Engineer: The target is an RsbT co-antagonist protein RsbRD N-terminal domain-containing protein from Acidobacteriota, possibly just one domain of it: MLSDRLVRMIEHHADELTRALVEDLQSNPRTAAYHKFSRDAIHLRTYNVYKDLGLWLNSKAEEDIEARYTELGKQRQNEGVPLSEVVYALTLTKYHLRDYIRVAGLVDSAIDLYQALDLQRLLGQFFDKAVYYTVRAYERAARLQTTASATQ

The starting design is a 70-residue minibinder: ELFSEEVERRFRELLREGKPYLRGLSPKEQRIFLYRFAFFVLLDFDDPSDEEIAEFLDRLFEVFDRVINR

Modelled complex:
Amino acid sequence: MLSDRLVRMIEHHADELTRALVEDLQSNPRTAAYHKFSRDAIHLRTYNVYKDLGLWLNSKAEEDIEARYTELGKQRQNEGVPLSEVVYALTLTKYHLRDYIRVAGLVDSAIDLYQALDLQRLLGQFFDKAVYYTVRAYERAARLQTTASATQ
Amino acid sequence: ELFSEEVERRFRELLREGKPYLRGLSPKEQRIFLYRFAFFVLLDFDDPSDEEIAEFLDRLFEVFDRVINR
Repeated sequence: MLSDRLVRMIEHHADELTRALVEDLQSNPRTAAYHKFSRDAIHLRTYNVYKDLGLWLNSKAEEDIEARYTELGKQRQNEGVPLSEVVYALTLTKYHLRDYIRVAGLVDSAIDLYQALDLQRLLGQFFDKAVYYTVRAYERAARLQTTASATQ
Repeated sequence: ELFSEEVERRFRELLREGKPYLRGLSPKEQRIFLYRFAFFVLLDFDDPSDEEIAEFLDRLFEVFDRVINR
């Protein structure tokens, strides 16, 4: 069973996690394209990954992850965000979560330890898929642009 | 092995520095310290197996007992 206690703690502190991520995205040289977005826009876009974490890990199928991150990739590409920067933004989303878990995680037993490490594994799998579908969306957009140019 | 020579060296150093405090903890409190330390270190490894985790814990508890409780 997934660590319900740790997942609920993360979801309860989703706003705090999101604010830390927003500050990082707006100051990080590896996410320069994000500096043009308002803090509220970034917050709106990133908050639900943390707030609905249990839903994404327990209930959503891969098709749901595919749909979400294909759409994210299309949106960031349309906004002119370089692929490297959207990938790094996803990486930062994962790192802020991992850093929170490391410091705030309440590991008091062997069962807590195994459950927390299993959560880390599931988060890794989730973000790997998120990156894959985001990159694929960028590649598909590039092909459509090439095809459109060729038919003109 | 996840409980590498470097991890052991760092852990022994931490234990020597904290020995008076750690010896004053109850057995339950010592166990919580150990699980939290294990979590802090193991979180950096990519998908350790249950066997690797168990071996890490065995080594961690062995070193702790030797330094703190003896």

Where do they meet?

Analyst: The site spans target residues Arg98 to Arg121, mostly helical, with a loop at Val107 to Ser109. It combines hydrophobic side chains, including Leu113, Tyr114 and Leu117, with charged ones such as Arg102 and Asp108. The binder faces it with its second and third helices and the loop between them. Every structure and outcome here is a prediction, with no measurement behind it.

Engineer: What do Ile32His and Ala54Met do to the binder?

Analyst: Predicted affinity is much lower. Ile32 rests against the target's Asp108 and Ala54 grazes its Tyr114, but the variant has no reliable docking position, so the contacts cannot show which substitution is responsible.

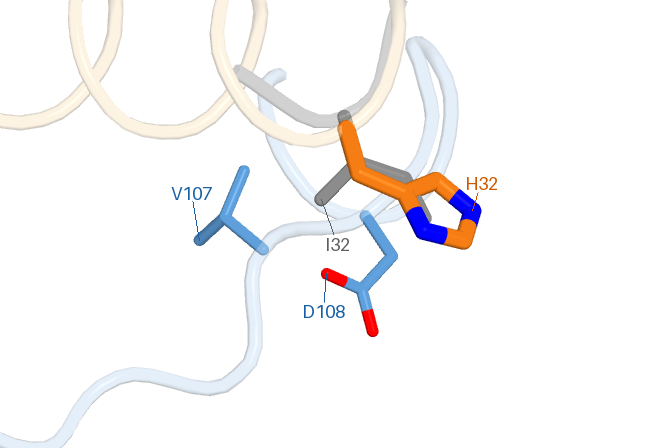
Ile32His near target Val107 and Asp108, with the old side chain gray, the new one orange and target residues blue. Dashes in these pictures mark polar contacts in a single prediction; the text goes by what most predictions agree on, which may be fewer bonds.

Engineer: How about Leu42Lys with Leu57Ser?

Analyst: That design badly underperforms in silico. The original leucines lie against target Leu117 and Leu113, respectively. Putting charged and polar groups there plausibly spoils a hydrophobic patch, though no dependable complex emerges to confirm it.

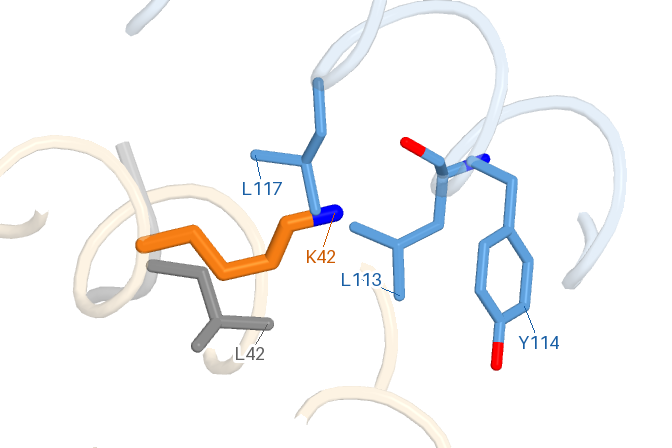
Leu42Lys overlaid on the earlier pose, near target Leu113, Tyr114 and Leu117.

Engineer: And Phe39Gln with Leu57Ser?

Analyst: The pair is expected to hurt severely. Phe39 nestles among the target's Ile101, Val107, Leu113, Ala116 and Leu117, nonpolar surroundings that offer a glutamine amide little. The binding mode becomes uncertain, and losing Leu57 may contribute too.

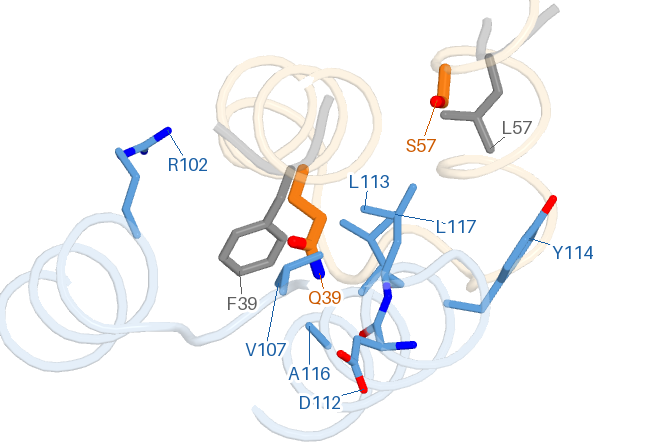
Phe39Gln and Leu57Ser overlaid on the earlier pose, near target Val107, Leu113 and Leu117.

Engineer: What happens with Phe40His and Leu57Ala?

Analyst: The design is inferior by the score. His40 keeps the phenylalanine's packing and backbone hydrogen bond with target Arg102. Ala57, however, no longer reaches target Leu113, which the binder's Ile53 now touches. The shortened side chain at 57 seems the likelier cause.

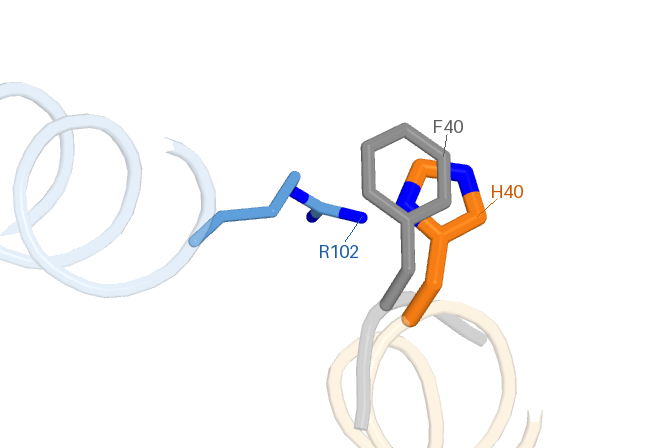
Phe40His beside target Arg102.

Engineer: What about Lys19Arg with Phe40Gln?

Analyst: This is predicted to boost binding, and both substitutions enter the current lead. Position 19 has no lasting target contact either way. Gln40 retains what phenylalanine does at target Arg102 and adds hydrogen bonds to that residue's backbone and side chain. An amide can both donate and accept, which probably explains the gain, although it is not tested alone. Binder Phe39 also trades target Leu117 for Gly105.

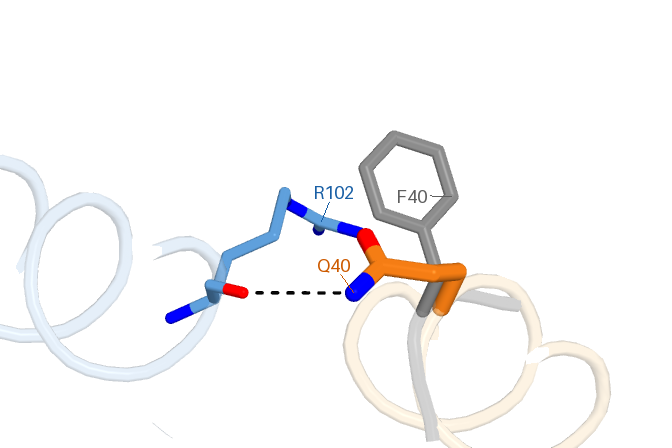
Phe40Gln beside target Arg102.

Engineer: How do Ala38Tyr and Pro48Ala fare?

Analyst: They fall far below the current lead in silico. Ala38 only brushes target Leu113, and Pro48 makes no stable target contact. Tyrosine might crowd the interface, or losing proline might loosen the binder's loop, but without a trustworthy pose both are guesses.

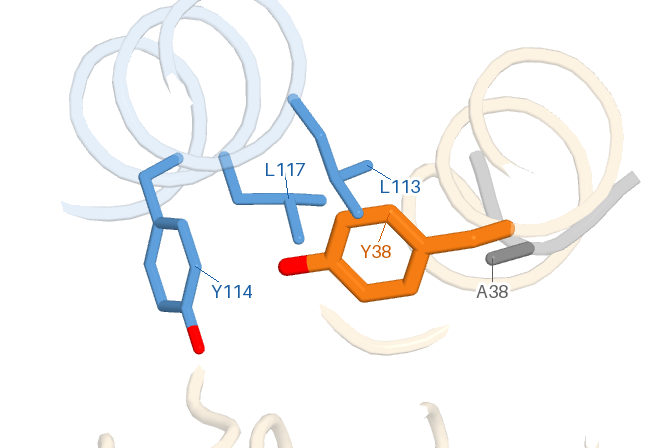
Ala38Tyr overlaid on the earlier pose, near target Leu113, Tyr114 and Leu117.

Engineer: And Phe39Asp with Pro48Arg?

Analyst: Predicted affinity drops sharply, and the binder finds no convincing placement. Aspartate would put a charge where the ring meets target Ile101, Val107 and Leu113. Stripping water from a carboxylate is costly, so this fits the Phe39Gln result, though the loop substitution may share the blame.

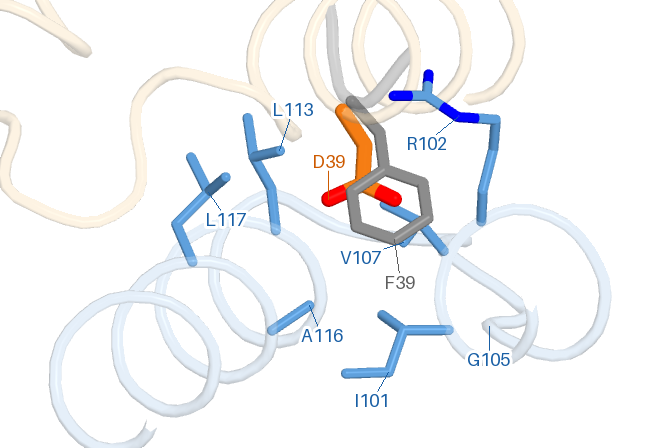
Phe39Asp overlaid on the earlier pose, among target Ile101, Val107, Leu113 and Ala116.

Engineer: What comes of Ala38Met and Asp47Tyr?

Analyst: They are predicted to diminish binding greatly. Met38 packs against target Leu113, and Tyr47 reaches new hydrogen-bond partners in target Gly124, Gln125 and Asp128. But Asp47's salt bridge to target Arg121 disappears, and binder Asp50 and Leu57 lose their hold on target Tyr114 and Leu113. The new contacts apparently fail to repay those losses.

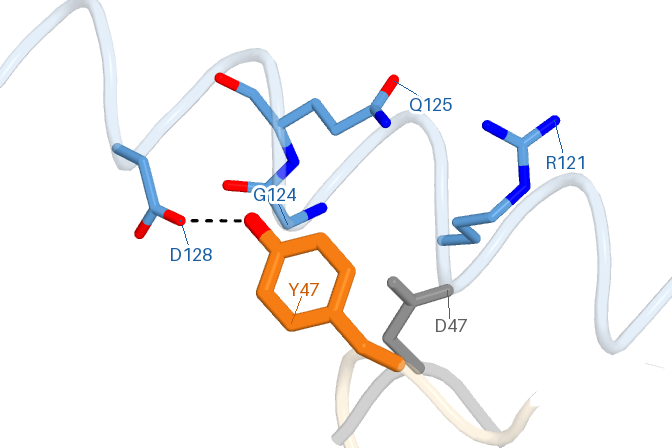
Asp47Tyr with target Arg121, Gly124, Gln125 and Asp128.

Engineer: What about Arg36Tyr with Asp50Phe?

Analyst: By the score, that is far inferior. Arg36 forms a salt bridge with target Asp108 and a hydrogen bond to the Val107 backbone, while Asp50 leans on target Tyr114. Tyrosine cannot supply the positive charge, a possible reason, but the variant's placement is too uncertain to say.

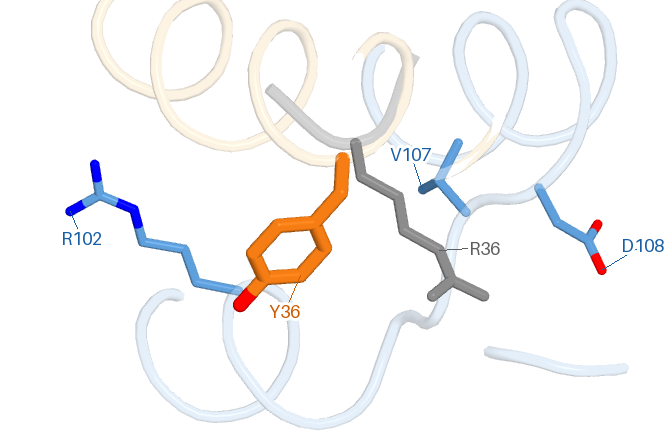
Arg36Tyr near target Arg102, Val107 and Asp108.

Engineer: And Glu13Arg with Ile53Val?

Analyst: Predicted affinity is essentially unchanged, so neither is kept. Position 13 stays off the interface, and Val53 covers target Tyr114 and Leu117 as isoleucine does. A slightly smaller branched hydrophobe seems sufficient there.

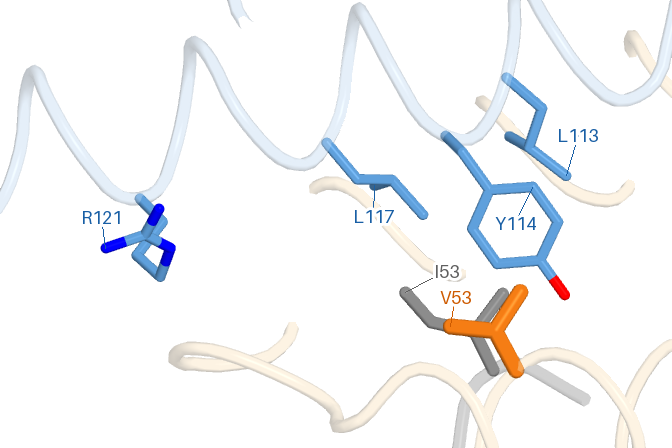
Ile53Val near target Leu113, Tyr114 and Leu117.

Engineer: How do Arg36Lys and Gln40Arg compare?

Analyst: They underperform the current lead in silico. Lys36 keeps the salt bridge to target Asp108 but loses the packing and backbone hydrogen bond at Val107, suggesting that arginine offers more than charge. Arg40 gives up glutamine's hydrogen bonds and hardly meets target Arg102, perhaps because like charges repel.

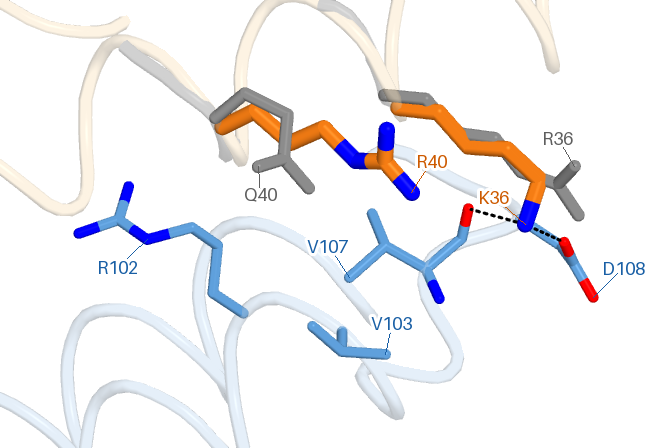
Arg36Lys and Gln40Arg near target Arg102, Val107 and Asp108.

Engineer: What do Leu42Asp and Ala54Leu do?

Analyst: Expect them to hurt a great deal. The binder shifts, with Asp42 leaving target Leu117 for a salt bridge to Arg102, while binder Gln40 loses hydrogen bonds to that same arginine. Leu54 makes no consistent target contact. The new charge pair seems a poor exchange for the original fit.

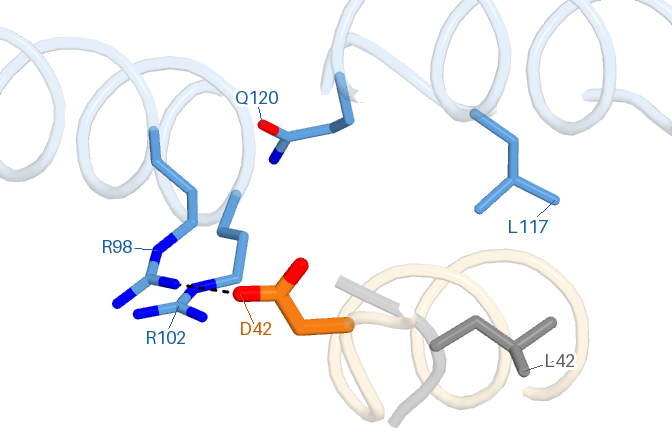
Leu42Asp with target Arg98, Arg102, Leu117 and Gln120.

Engineer: What about Gly18Glu and Leu22Gly?

Analyst: Predicted affinity is higher, and this design becomes the current lead. Both positions lie in the binder's first helix and make no sustained target contact before or after. An effect on the binder's own fold is possible, but the contacts do not explain the gain.

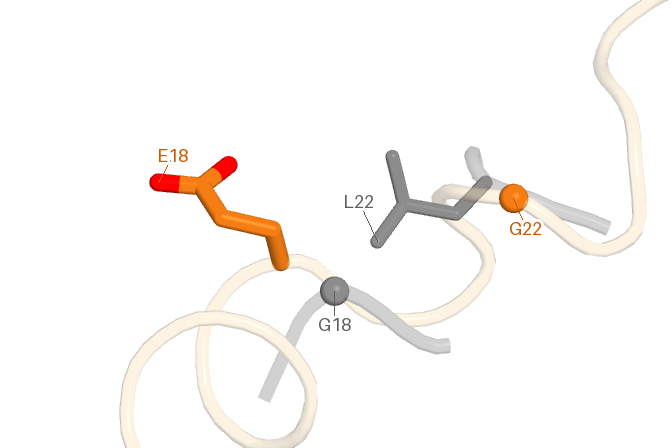
Gly18Glu and Leu22Gly, with no target residue close enough to draw.

Engineer: And Arg36Tyr paired with Asp50Ala?

Analyst: The design underperforms heavily in silico. Tyr36 only skims target Arg102 and Val107, lacking arginine's salt bridge and hydrogen bond, and Ala50 scarcely reaches target Tyr114. Extra packing by binder Tyr35 and Leu42 does not appear to compensate. Both Arg36Tyr designs also replace Asp50, so the two effects remain entangled.

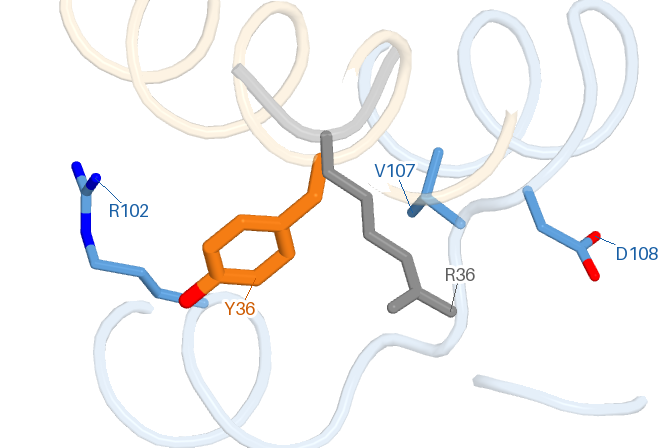
Arg36Tyr beside target Arg102, Val107 and Asp108.

Engineer: What happens with Ile32Val and Leu43Tyr?

Analyst: The result is superior by the score, and both join the current lead. Val32 sits against target Asp108 as isoleucine does. Leu43 touches target Arg102 and Gln120, whereas Tyr43 also packs against Arg98 and Ile101 and hydrogen-bonds with Arg98, giving up a backbone bond to Gln120. A broad ring with a polar tip suits this mixed surface and is the likelier contributor.

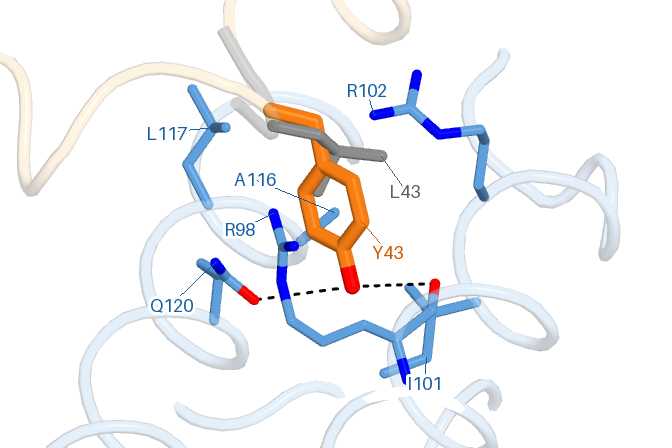
Leu43Tyr among target Arg98, Ile101, Arg102 and Gln120.

Engineer: How about Leu42Ala with Asp44Asn?

Analyst: Together they are predicted to weaken binding substantially. Leu42 now spans target Leu113 and Leu117, but alanine reaches only Leu117. Neutral Asn44 loses the salt bridge to target Arg102, and binder Gln40 sheds hydrogen bonds there too, hinting that Asp44 helps position that arginine.

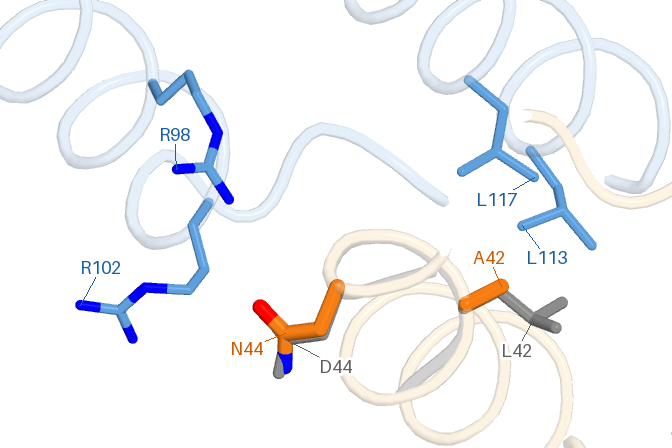
Leu42Ala and Asp44Asn near target Arg98, Arg102, Leu113 and Leu117.

Engineer: And Leu42Met with Asp44Glu?

Analyst: Predicted affinity is lower. Met42 keeps target Leu117 but misses Leu113. Glu44 retains the charge yet loses the salt bridge to target Arg102, and binder Gln40 again loses hydrogen bonds. Side-chain length and shape seem to matter even when the chemistry is conserved.

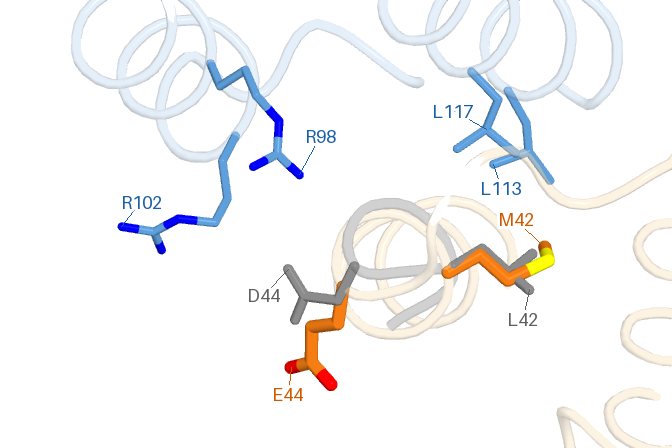
Leu42Met and Asp44Glu near target Arg98, Arg102, Leu113 and Leu117.

Engineer: What about Gln40Ser and Tyr43Leu?

Analyst: They are expected to hurt. Ser40 keeps its backbone hydrogen bond to target Arg102 but seems too short for glutamine's additional ones. Leu43 still touches target Arg98, Arg102 and Gln120, but loses Ile101 and the hydrogen bonds with Arg98. Either loss could account for the decline.

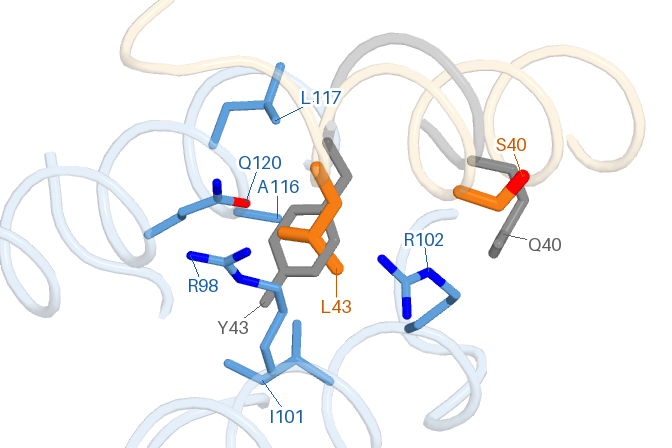
Tyr43Leu and Gln40Ser near target Arg98, Ile101, Arg102 and Gln120.

Engineer: And Leu42Val with Leu57Met?

Analyst: That design is markedly inferior by the score. Val42 holds target Leu117 but loses Leu113, which Met57 only grazes. Binder Tyr35 picks up Leu113, while Arg36 loses its hydrogen bond to target Val107. Being hydrophobic is apparently not enough at these positions without leucine's fit.

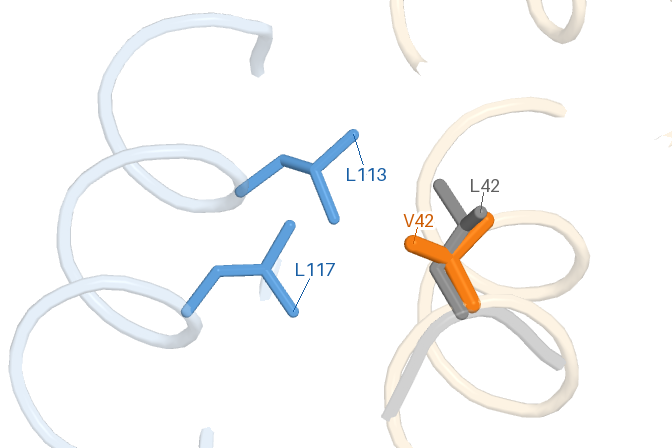
Leu42Val near target Leu113 and Leu117.

Engineer: Which design comes out best overall?

Analyst: The one carrying Gly18Glu, Lys19Arg, Leu22Gly, Ile32Val, Phe40Gln and Leu43Tyr. It far outperforms the start in silico, with a confidently modelled interface. Its sequence is: ELFSEEVERRFRELLREERPYGRGLSPKEQRVFLYRFAFQVLYDFDDPSDEEIAEFLDRLFEVFDRVINR

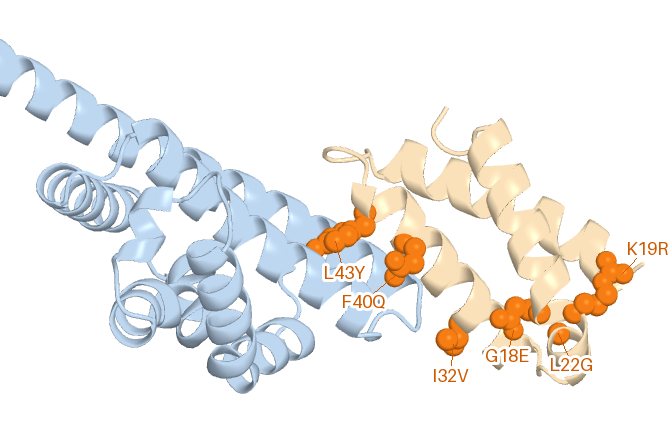
The final complex, with the target pale blue, the binder pale orange and side chains that differ from the start as orange spheres.

Engineer: So what does this target want from a binder?

Analyst: The predictions favor a closely fitted hydrophobic center: binder Phe39 against target Val107, Leu113 and Ala116, Leu42 across Leu113 and Leu117, and Leu57 on Leu113. Isoleucine or valine serves at binder position 53, against target Tyr114 and Leu117.

Around that center, they favor precisely placed polar groups. Binder Arg36 engages target Asp108 and the Val107 backbone, Gln40 and Asp44 hold target Arg102, and Tyr43 packs and hydrogen-bonds at target Arg98. At the edges, the best design keeps Val32 on target Asp108, Tyr35 on Ser109 and Ala110, Asp47 on Arg121 and Asp50 on Tyr114.

They disfavor polar or charged side chains at binder positions 39, 42 and 57, even similar replacements for those leucines or Asp44, a positive charge at 40, and bulky additions at 38 or 54 that may disturb existing contacts. Since the substitutions all come in pairs, each single-position preference remains an inference.